The target was a bacterial GNAT family N-acetyltransferase.

Target sequence: MSQPPSQTDMRIRPAQFNELGQLSALAMRSKAHWGYSAAQMDCWREDLSLRPEQIAPQVCRVAVMERRLAGFFVLAVDQQWSLDHLWVDPIWIGHGVGKALLRQACGLAAEQGANALAIDSDPYAEAFYCSQGAQRVSTLPAPIAGDPARVRPQLRLSIG

Starting minibinder sequence: MSKEEKRERRKLFKELFSELIKKIVEDFEKKGPGEEEVDKLNAFLEKASEAFIAIHMLMIALDEA

The predicted pose of the binder on its target:
């Protein structure tokens, strides 16, 4: 059981444009926490660098703990709604930040007509999403140096 | 129009929107904005994203008709 976030400690709000670099760096720190090499993290830097339209309030919210950025999510839509980013600063892991952000992402998407989110998950994150009700629907090959059989789980999270 | 041509049109819209936002932010940053000006840009981004999402969803609906 994760500890619920304290209502006096966590605030979820729209991002600001001057936070773009900080959020991109947070995504890098969060993904690196799984132990990927520096070389592999450099390969992903562009993918983890946010664009201004990705942090608009209709698709992005940030979590603040003790007046500092603790995590964020980014939604996208084309044929379906997707959760393109969900990152928690490693210093806040285990404080319920990821769960709170995911609940907010589902709510924000539902307000805009979504009945599910597609999630392209890091293999290390699949257990978290499944604990929140996501189901694996497929995999994509995602080899990296030293792990040629690596896949990225493709998940679906129903929004009720 | 083919599915691929419809997808390319939606991709073009995303790219044009992204380029416009980048230019607006760059011009804004050149001026060294204060707190009130940052608040105005954030309010603009909120309205711009509402318009983008609305237009994008209309394009999807049109393409599915």
């Amino acid at each position: 059981m994760s500890q619920p976030p304290s209502q006096t400690d966590m605030r979820i709000r729209p991002a600001q444009f001057n936070e773009l670099g900080q959020l991109s760096a947070l995504a890098m720190r969060s993904k690196a926490h799984w132990g990927y090499s520096a070389a592999q993290m450099d390969c992903w830097r562009e993918d983890l660098s946010l664009r201004p339209e990705q942090i608009a309030p209709q698709v992005c919210r940030v979590a603040v703990m003790e007046r500092r950025l603790a995590g964020f999510f980014v939604l996208a839509v084309d044929q379906q709604w997707s959760l393109d980013h969900l990152w928690v600063d490693p210093i806040w892991i285990g404080h319920g930040v990821g769960k709170a952000l995911l609940r907010q992402a589902c709510g924000l998407a539902a307000e805009q007509g979504a009945n599910a989110l597609a999630i392209d998950s890091d293999p290390y994150a699949e257990a978290f999403y499944c604990s929140q009700g996501a189901q694996r629907v497929s995999t994509l090959p995602a080899p990296i140096a030293g792990d040629p059989a690596r896949v990225r789980p493709q998940l679906r999270l129903s929004i009720g | 129009m083919s599915k691929e041509e419809k997808r390319e049109r939606r991709k073009l819209f995303k790219e044009l929107f992204s380029e416009l936002i980048k230019k607006i932010v760059e011009d804004f940053e050149k001026k060294g904005p204060g707190e009130e000006e940052v608040d105005k840009l954030n309010a603009f981004l909120e309205k711009a994203s509402e318009a983008f999402i609305a237009i994008h969803m209309l394009m999807i609906a049109l393409d599915e008709a």

All structures and effects on binding were computed rather than measured.

In round 1, Arg10Ile was predicted to diminish binding relative to the starting design, the initial reference. Arg10, in the binder's first helix, had formed a salt bridge with target Asp78, which isoleucine cannot do. The mutant could not be placed reliably on the target, suggesting that the charge pair helped to anchor the binder.

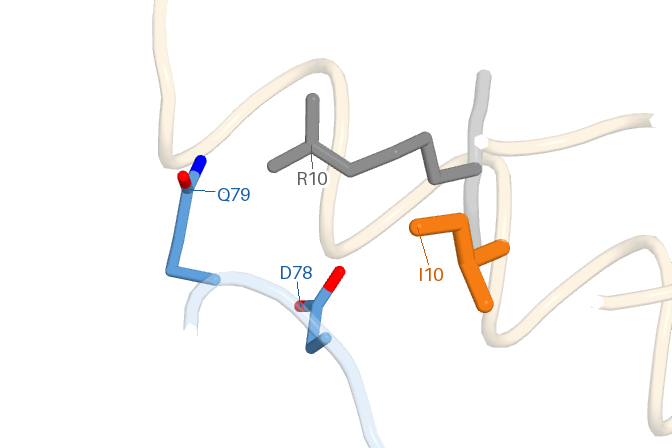
Arg10Ile overlaid on the earlier pose near target Asp78 and Gln79, with the old side chain gray, the new one orange and target residues blue. Only one of the repeated predictions is pictured each time, with dashes for its possible hydrogen bonds; the discussion ignores those that don't recur across predictions.

In round 2, Ser49Asn gave a binder likely to be far tighter, and it became the reference. In the second helix, Ser49 had only rested against target Ala56, whereas asparagine hydrogen-bonded to the backbone of target Ala56 and Gln58. Its longer amide side chain presumably reached groups that serine could not. Binder Phe17 also moved from target Glu53 onto Ala56 and Pro57, and binder Lys14 gained contact with that proline.

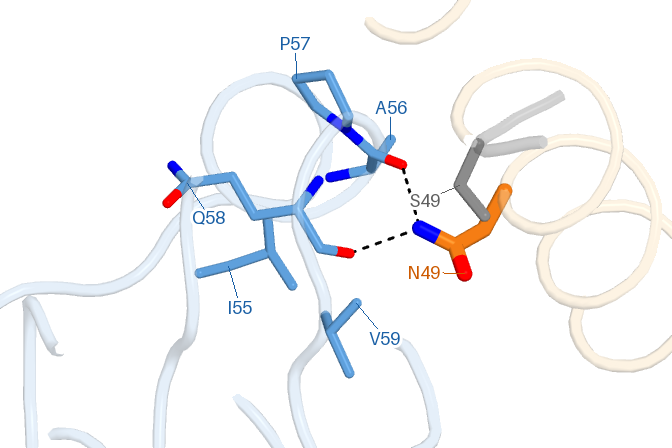
Ser49Asn beside target Ala56, Pro57 and Gln58.

Round 3 tested Ile53Trp, which was predicted to be strongly detrimental. Ile53, in the second helix, had only grazed target Pro57. Tryptophan packed against target Ala56, Gln58, Val59 and Val77 and hydrogen-bonded to the Glu53 backbone, but the binder shifted. Binder Phe17 lost its new contacts, and binder Lys14 approached the like-charged target Arg51. The bulky ring apparently gained its contacts at the expense of the overall fit.

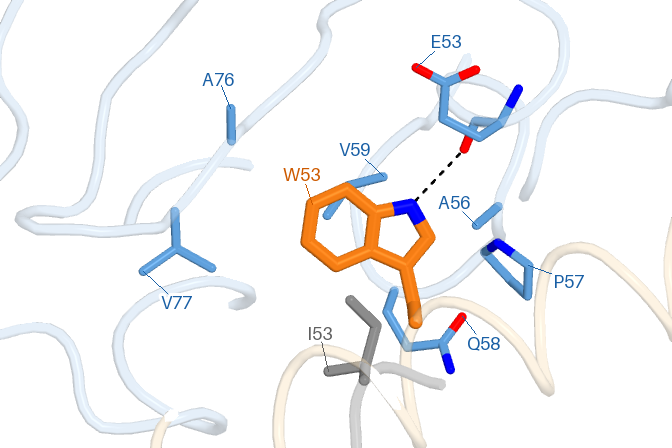
Ile53Trp among target Glu53, Ala56, Gln58, Val59 and Val77.

In round 4, His56Tyr was expected to make the binder superior to the reference, and it was carried forward alongside Ser49Asn. His56, late in the second helix, had packed against target Val77. Tyrosine kept that contact and added both packing and a hydrogen bond with target Asp78, while binder Ile60 reached target Gln79. A longer aromatic side chain tipped with a hydroxyl plausibly suited this pairing of a nonpolar and an acidic residue.

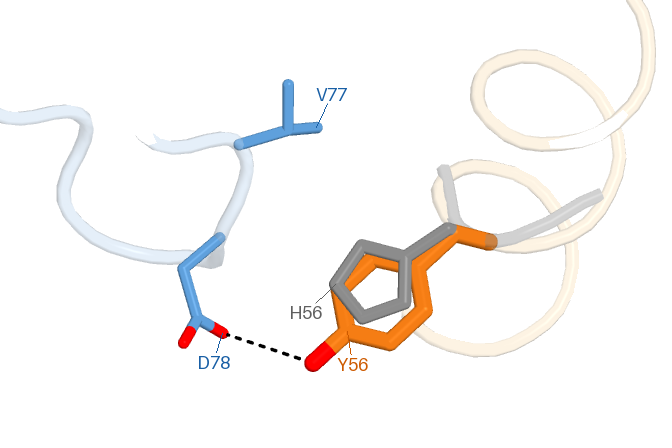
His56Tyr beside target Val77 and Asp78.

Under Leu41Val, in round 5, predicted binding was essentially unaffected, and the reference was kept. Both side chains packed against target Phe17 from the second helix, so the smaller hydrophobic residue appeared sufficient. Elsewhere, binder Lys14 gained a salt bridge with target Asp78, while binder Arg10 and Ser18 lost hydrogen bonds.

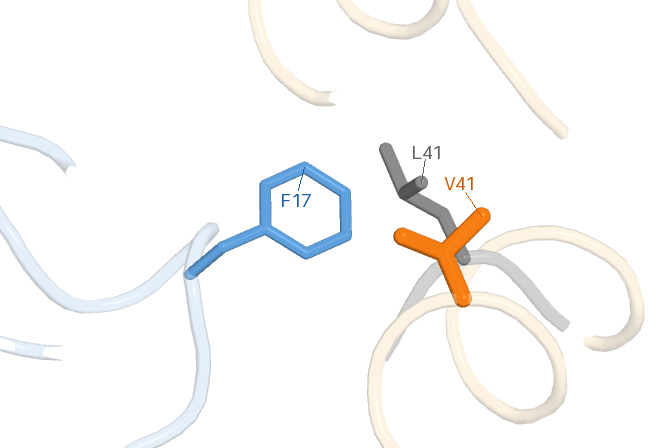
Leu41Val beside target Phe17.

Weaker binding was computed for Phe17Met in round 6. The binder's Phe17, in the first helix, had covered target Ala56 and Pro57, whereas methionine only brushed the proline. Binder Lys14 also lost contact with it. Aromatic faces stack well on proline rings, and a flexible chain was probably a poor substitute.

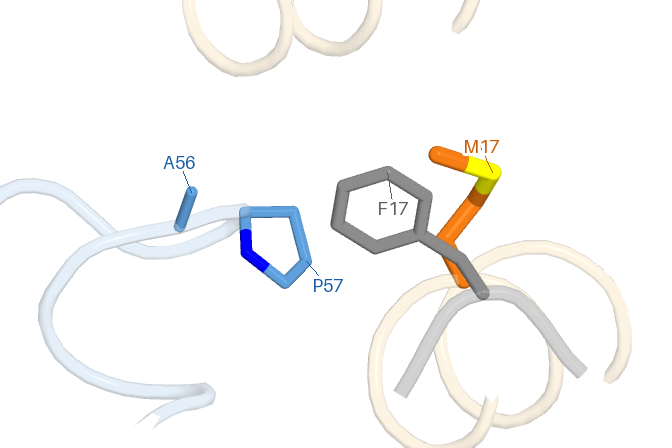
Binder mutation Phe17Met beside target Ala56 and Pro57.

The Glu29Met mutant of round 7 had diminished predicted binding. Glu29, in the first helix, had made marginal contact with target Phe17, and methionine packed against that ring. Binder Arg10 and Ser18 lost their hydrogen bonds to target Gln79 and Glu53, but the same losses had accompanied the neutral Leu41Val, so the contacts did not clearly explain the decline.

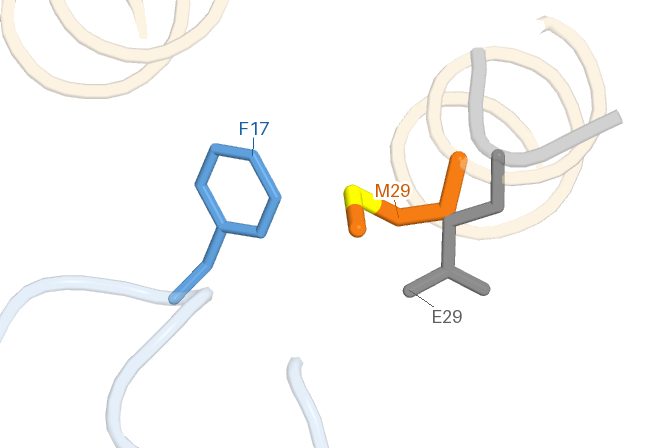
Glu29Met beside target Phe17.

In round 8, Glu46Arg left the binder likely far looser than the reference. Glu46 had packed against target Pro14 from the second helix, whereas arginine found no stable partner, and binder Ile60 lost contact with target Asp78. The charge reversal may have contributed, although these modest contact changes did not account for so large an effect.

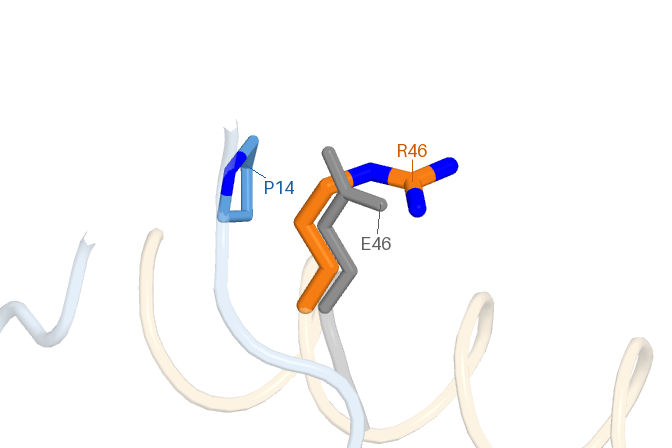
Glu46Arg beside target Pro14.

Round 9 examined Asn49Asp, which was judged highly detrimental to predicted affinity. Aspartate still touched target Ala56 but lost the hydrogen bonds to the Ala56 and Gln58 backbone. Although similar in shape to asparagine, it carries a negative charge and has no side-chain donor, so the amide NH2 was probably the important feature. Binder Arg10, Lys14 and Phe17 lost contacts as well.

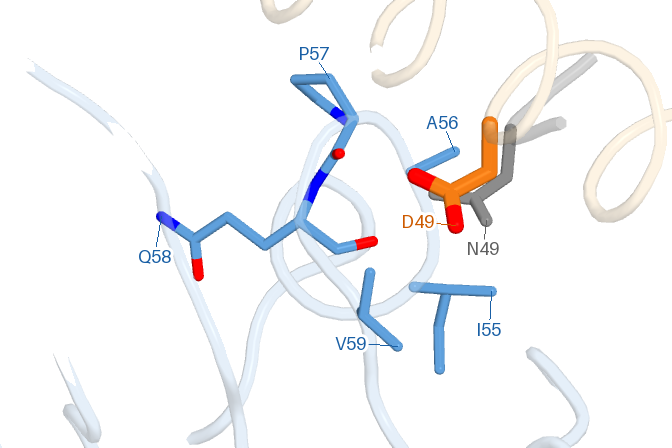
Asn49Asp beside target Ala56, Pro57 and Gln58.

In round 10, the reversion Asn49Ser presumably made the binder far inferior to the reference in modelled binding. Serine lay only at the edge of contact with target Ala56 and Gln58, without either backbone hydrogen bond. A new hydrogen bond from binder Ser18 to the target Glu53 side chain did not compensate. Consistent with round 2, serine seemed too short, even with Tyr56 present in the binder.

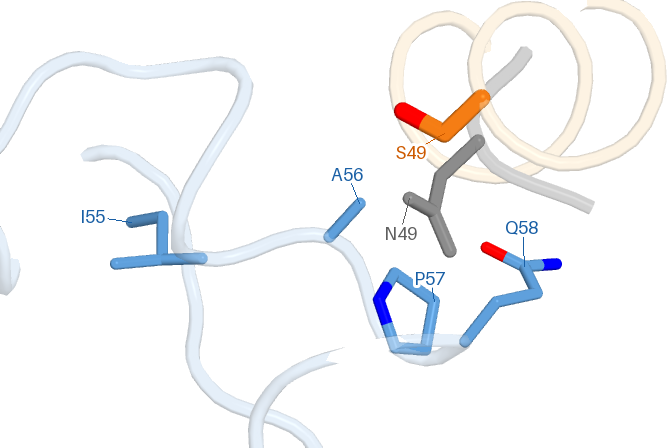
Asn49Ser beside target Ala56 and Gln58.

With Asn49His, in round 11, binding was predicted to be much worse. Histidine packed against target Ala56 and Val59 and hydrogen-bonded to the backbone of target Glu53 instead of Ala56 and Gln58. Binder Ile53 also lost contact with target Val77. Taken together, the variants at position 49 suggested that hydrogen bonding alone was not enough, and that asparagine's particular reach and geometry were needed.

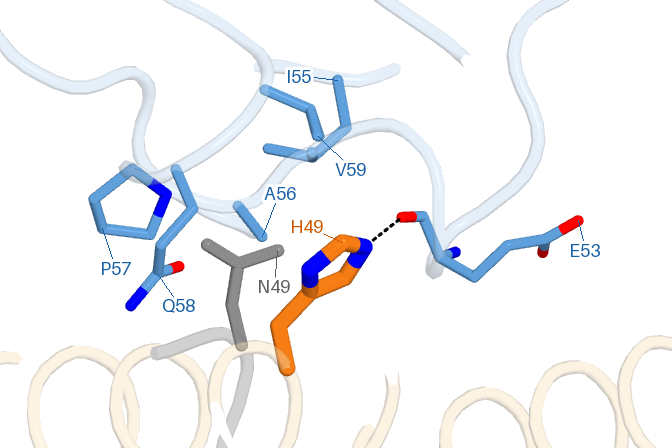
Asn49His among target Glu53, Ala56, Gln58 and Val59.

For Met57Arg, in round 12, the computed result was weaker binding. Met57, late in the second helix, had packed against target Val77, Trp81 and Gln112. Arginine retained only Gln112, adding a hydrogen bond to its backbone. That bond apparently did not repay the loss of nonpolar packing on the valine and tryptophan.

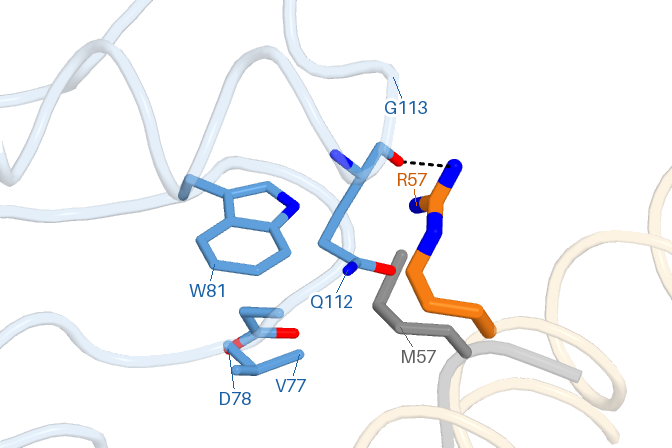
Met57Arg among target Val77, Trp81 and Gln112.

In round 13, Ile53Leu diminished the predicted binding. In this reference, Ile53 packed against target Val77, whereas leucine turned to target Val59. Further along the interface, binder Val38 and Asn42 lost their packing on target Phe17. As with tryptophan, a differently shaped side chain at this position seemed to disturb the seating of the binder.

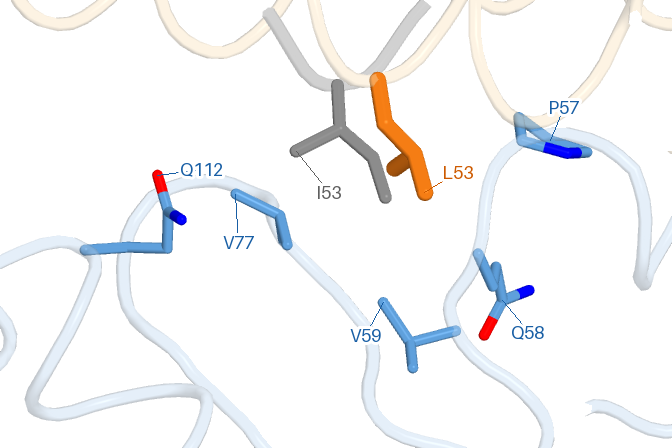
Ile53Leu near target Val59 and Val77.

Round 14 introduced Leu45Glu, and the binder was expected to be far looser. Leu45, in the second helix, had been one of several hydrophobic residues around target Phe17. No dependable binding arrangement was found for the mutant, probably because burying a carboxylate against an aromatic ring is costly.

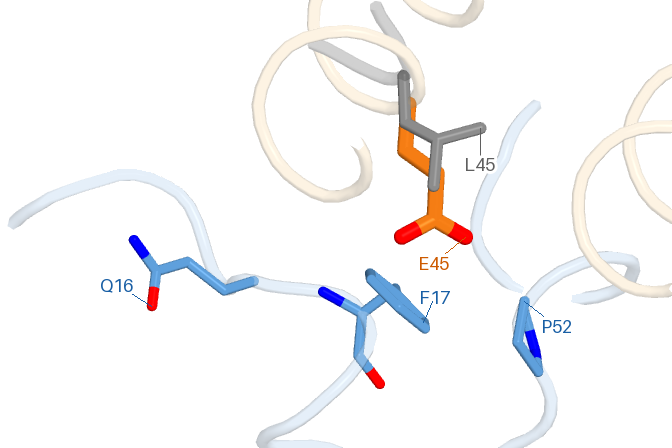
Leu45Glu overlaid on the earlier pose near target Gln16, Phe17 and Pro52.

Lys22Glu, in round 15, was severely detrimental in the prediction. Lys22 had lain against target Glu53 from the first helix, and after the mutation the binder's placement was too uncertain to assign contacts. Although the lysine had formed no salt bridge, replacing it with an acid likely brought repulsion from the target glutamate.

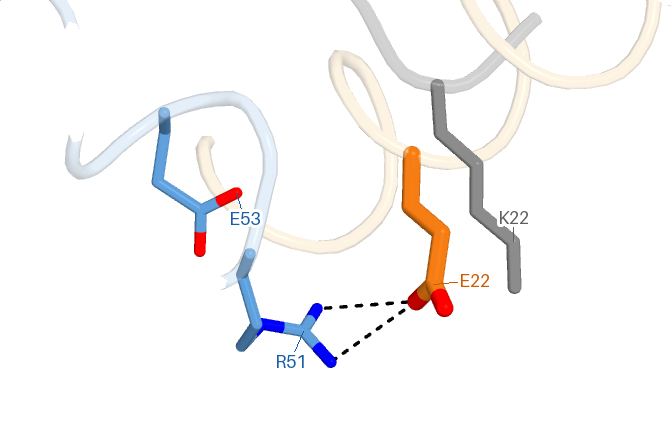
Lys22Glu near target Arg51 and Glu53.

In round 16, Val25Gln was expected to make the binder far inferior to the reference. Glutamine contacted target Phe17 and Pro52 from the first helix, as valine had, but its polar amide was presumably ill suited to this nonpolar patch. Binder Asn42 and Arg10 also lost their hydrogen bonds to target Asn18 and Gln79, and binder Ile53 left target Val77.

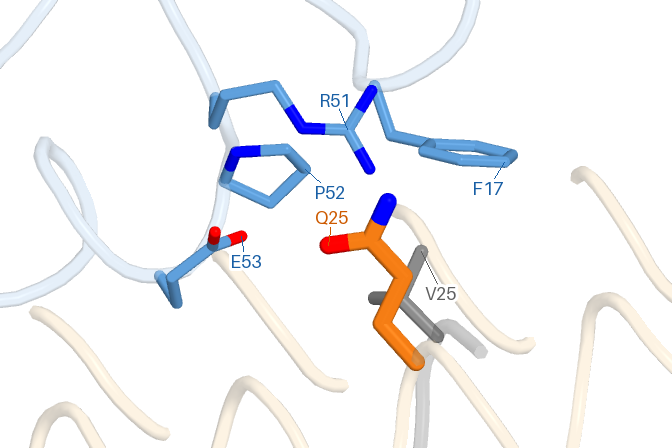
Val25Gln beside target Phe17 and Pro52.

The best design overall was Ser49Asn+His56Tyr. It had a confidently modelled interface and was predicted to bind far better than the starting design.

Final sequence: MSKEEKRERRKLFKELFSELIKKIVEDFEKKGPGEEEVDKLNAFLEKANEAFIAIYMLMIALDEA

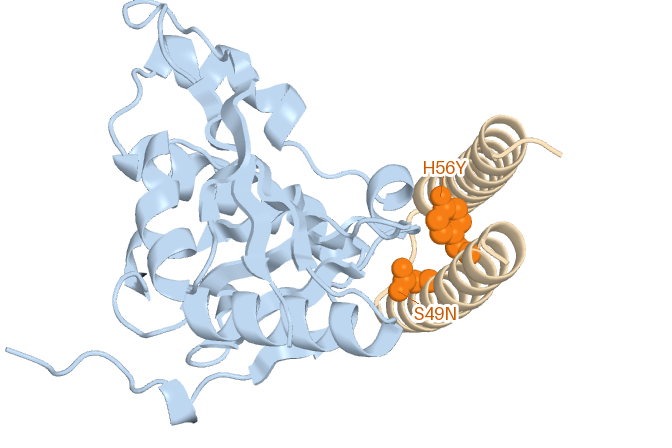
The final complex, with the target pale blue, the binder pale orange and the side chains of Ser49Asn+His56Tyr as orange spheres.

Overall, the predictions favored a binder that joined two largely nonpolar patches through precise hydrogen bonds to the target backbone. At the center, binder position 49 called for asparagine to engage target Ala56 and Gln58, with an aromatic residue at binder position 17 covering target Ala56 and Pro57. Around target Phe17, hydrophobic side chains were preferred at binder positions 25 and 45, and either leucine or valine served at 41. Around target Val77, the preferred binder residues were isoleucine at 53, tyrosine at 56 to reach target Asp78, and methionine at 57 to reach target Trp81. At the margins, the models favored keeping binder Arg10 near target Asp78 and Gln79, Lys22 beside target Glu53, and the glutamates at binder positions 29 and 46.

The changes to avoid, by these predictions, were polar or charged groups on the nonpolar patches, charge reversal at binder positions 22 and 46, and a bulkier or differently branched side chain at 53. Added contacts alone did not ensure better predicted binding, particularly when they displaced existing ones.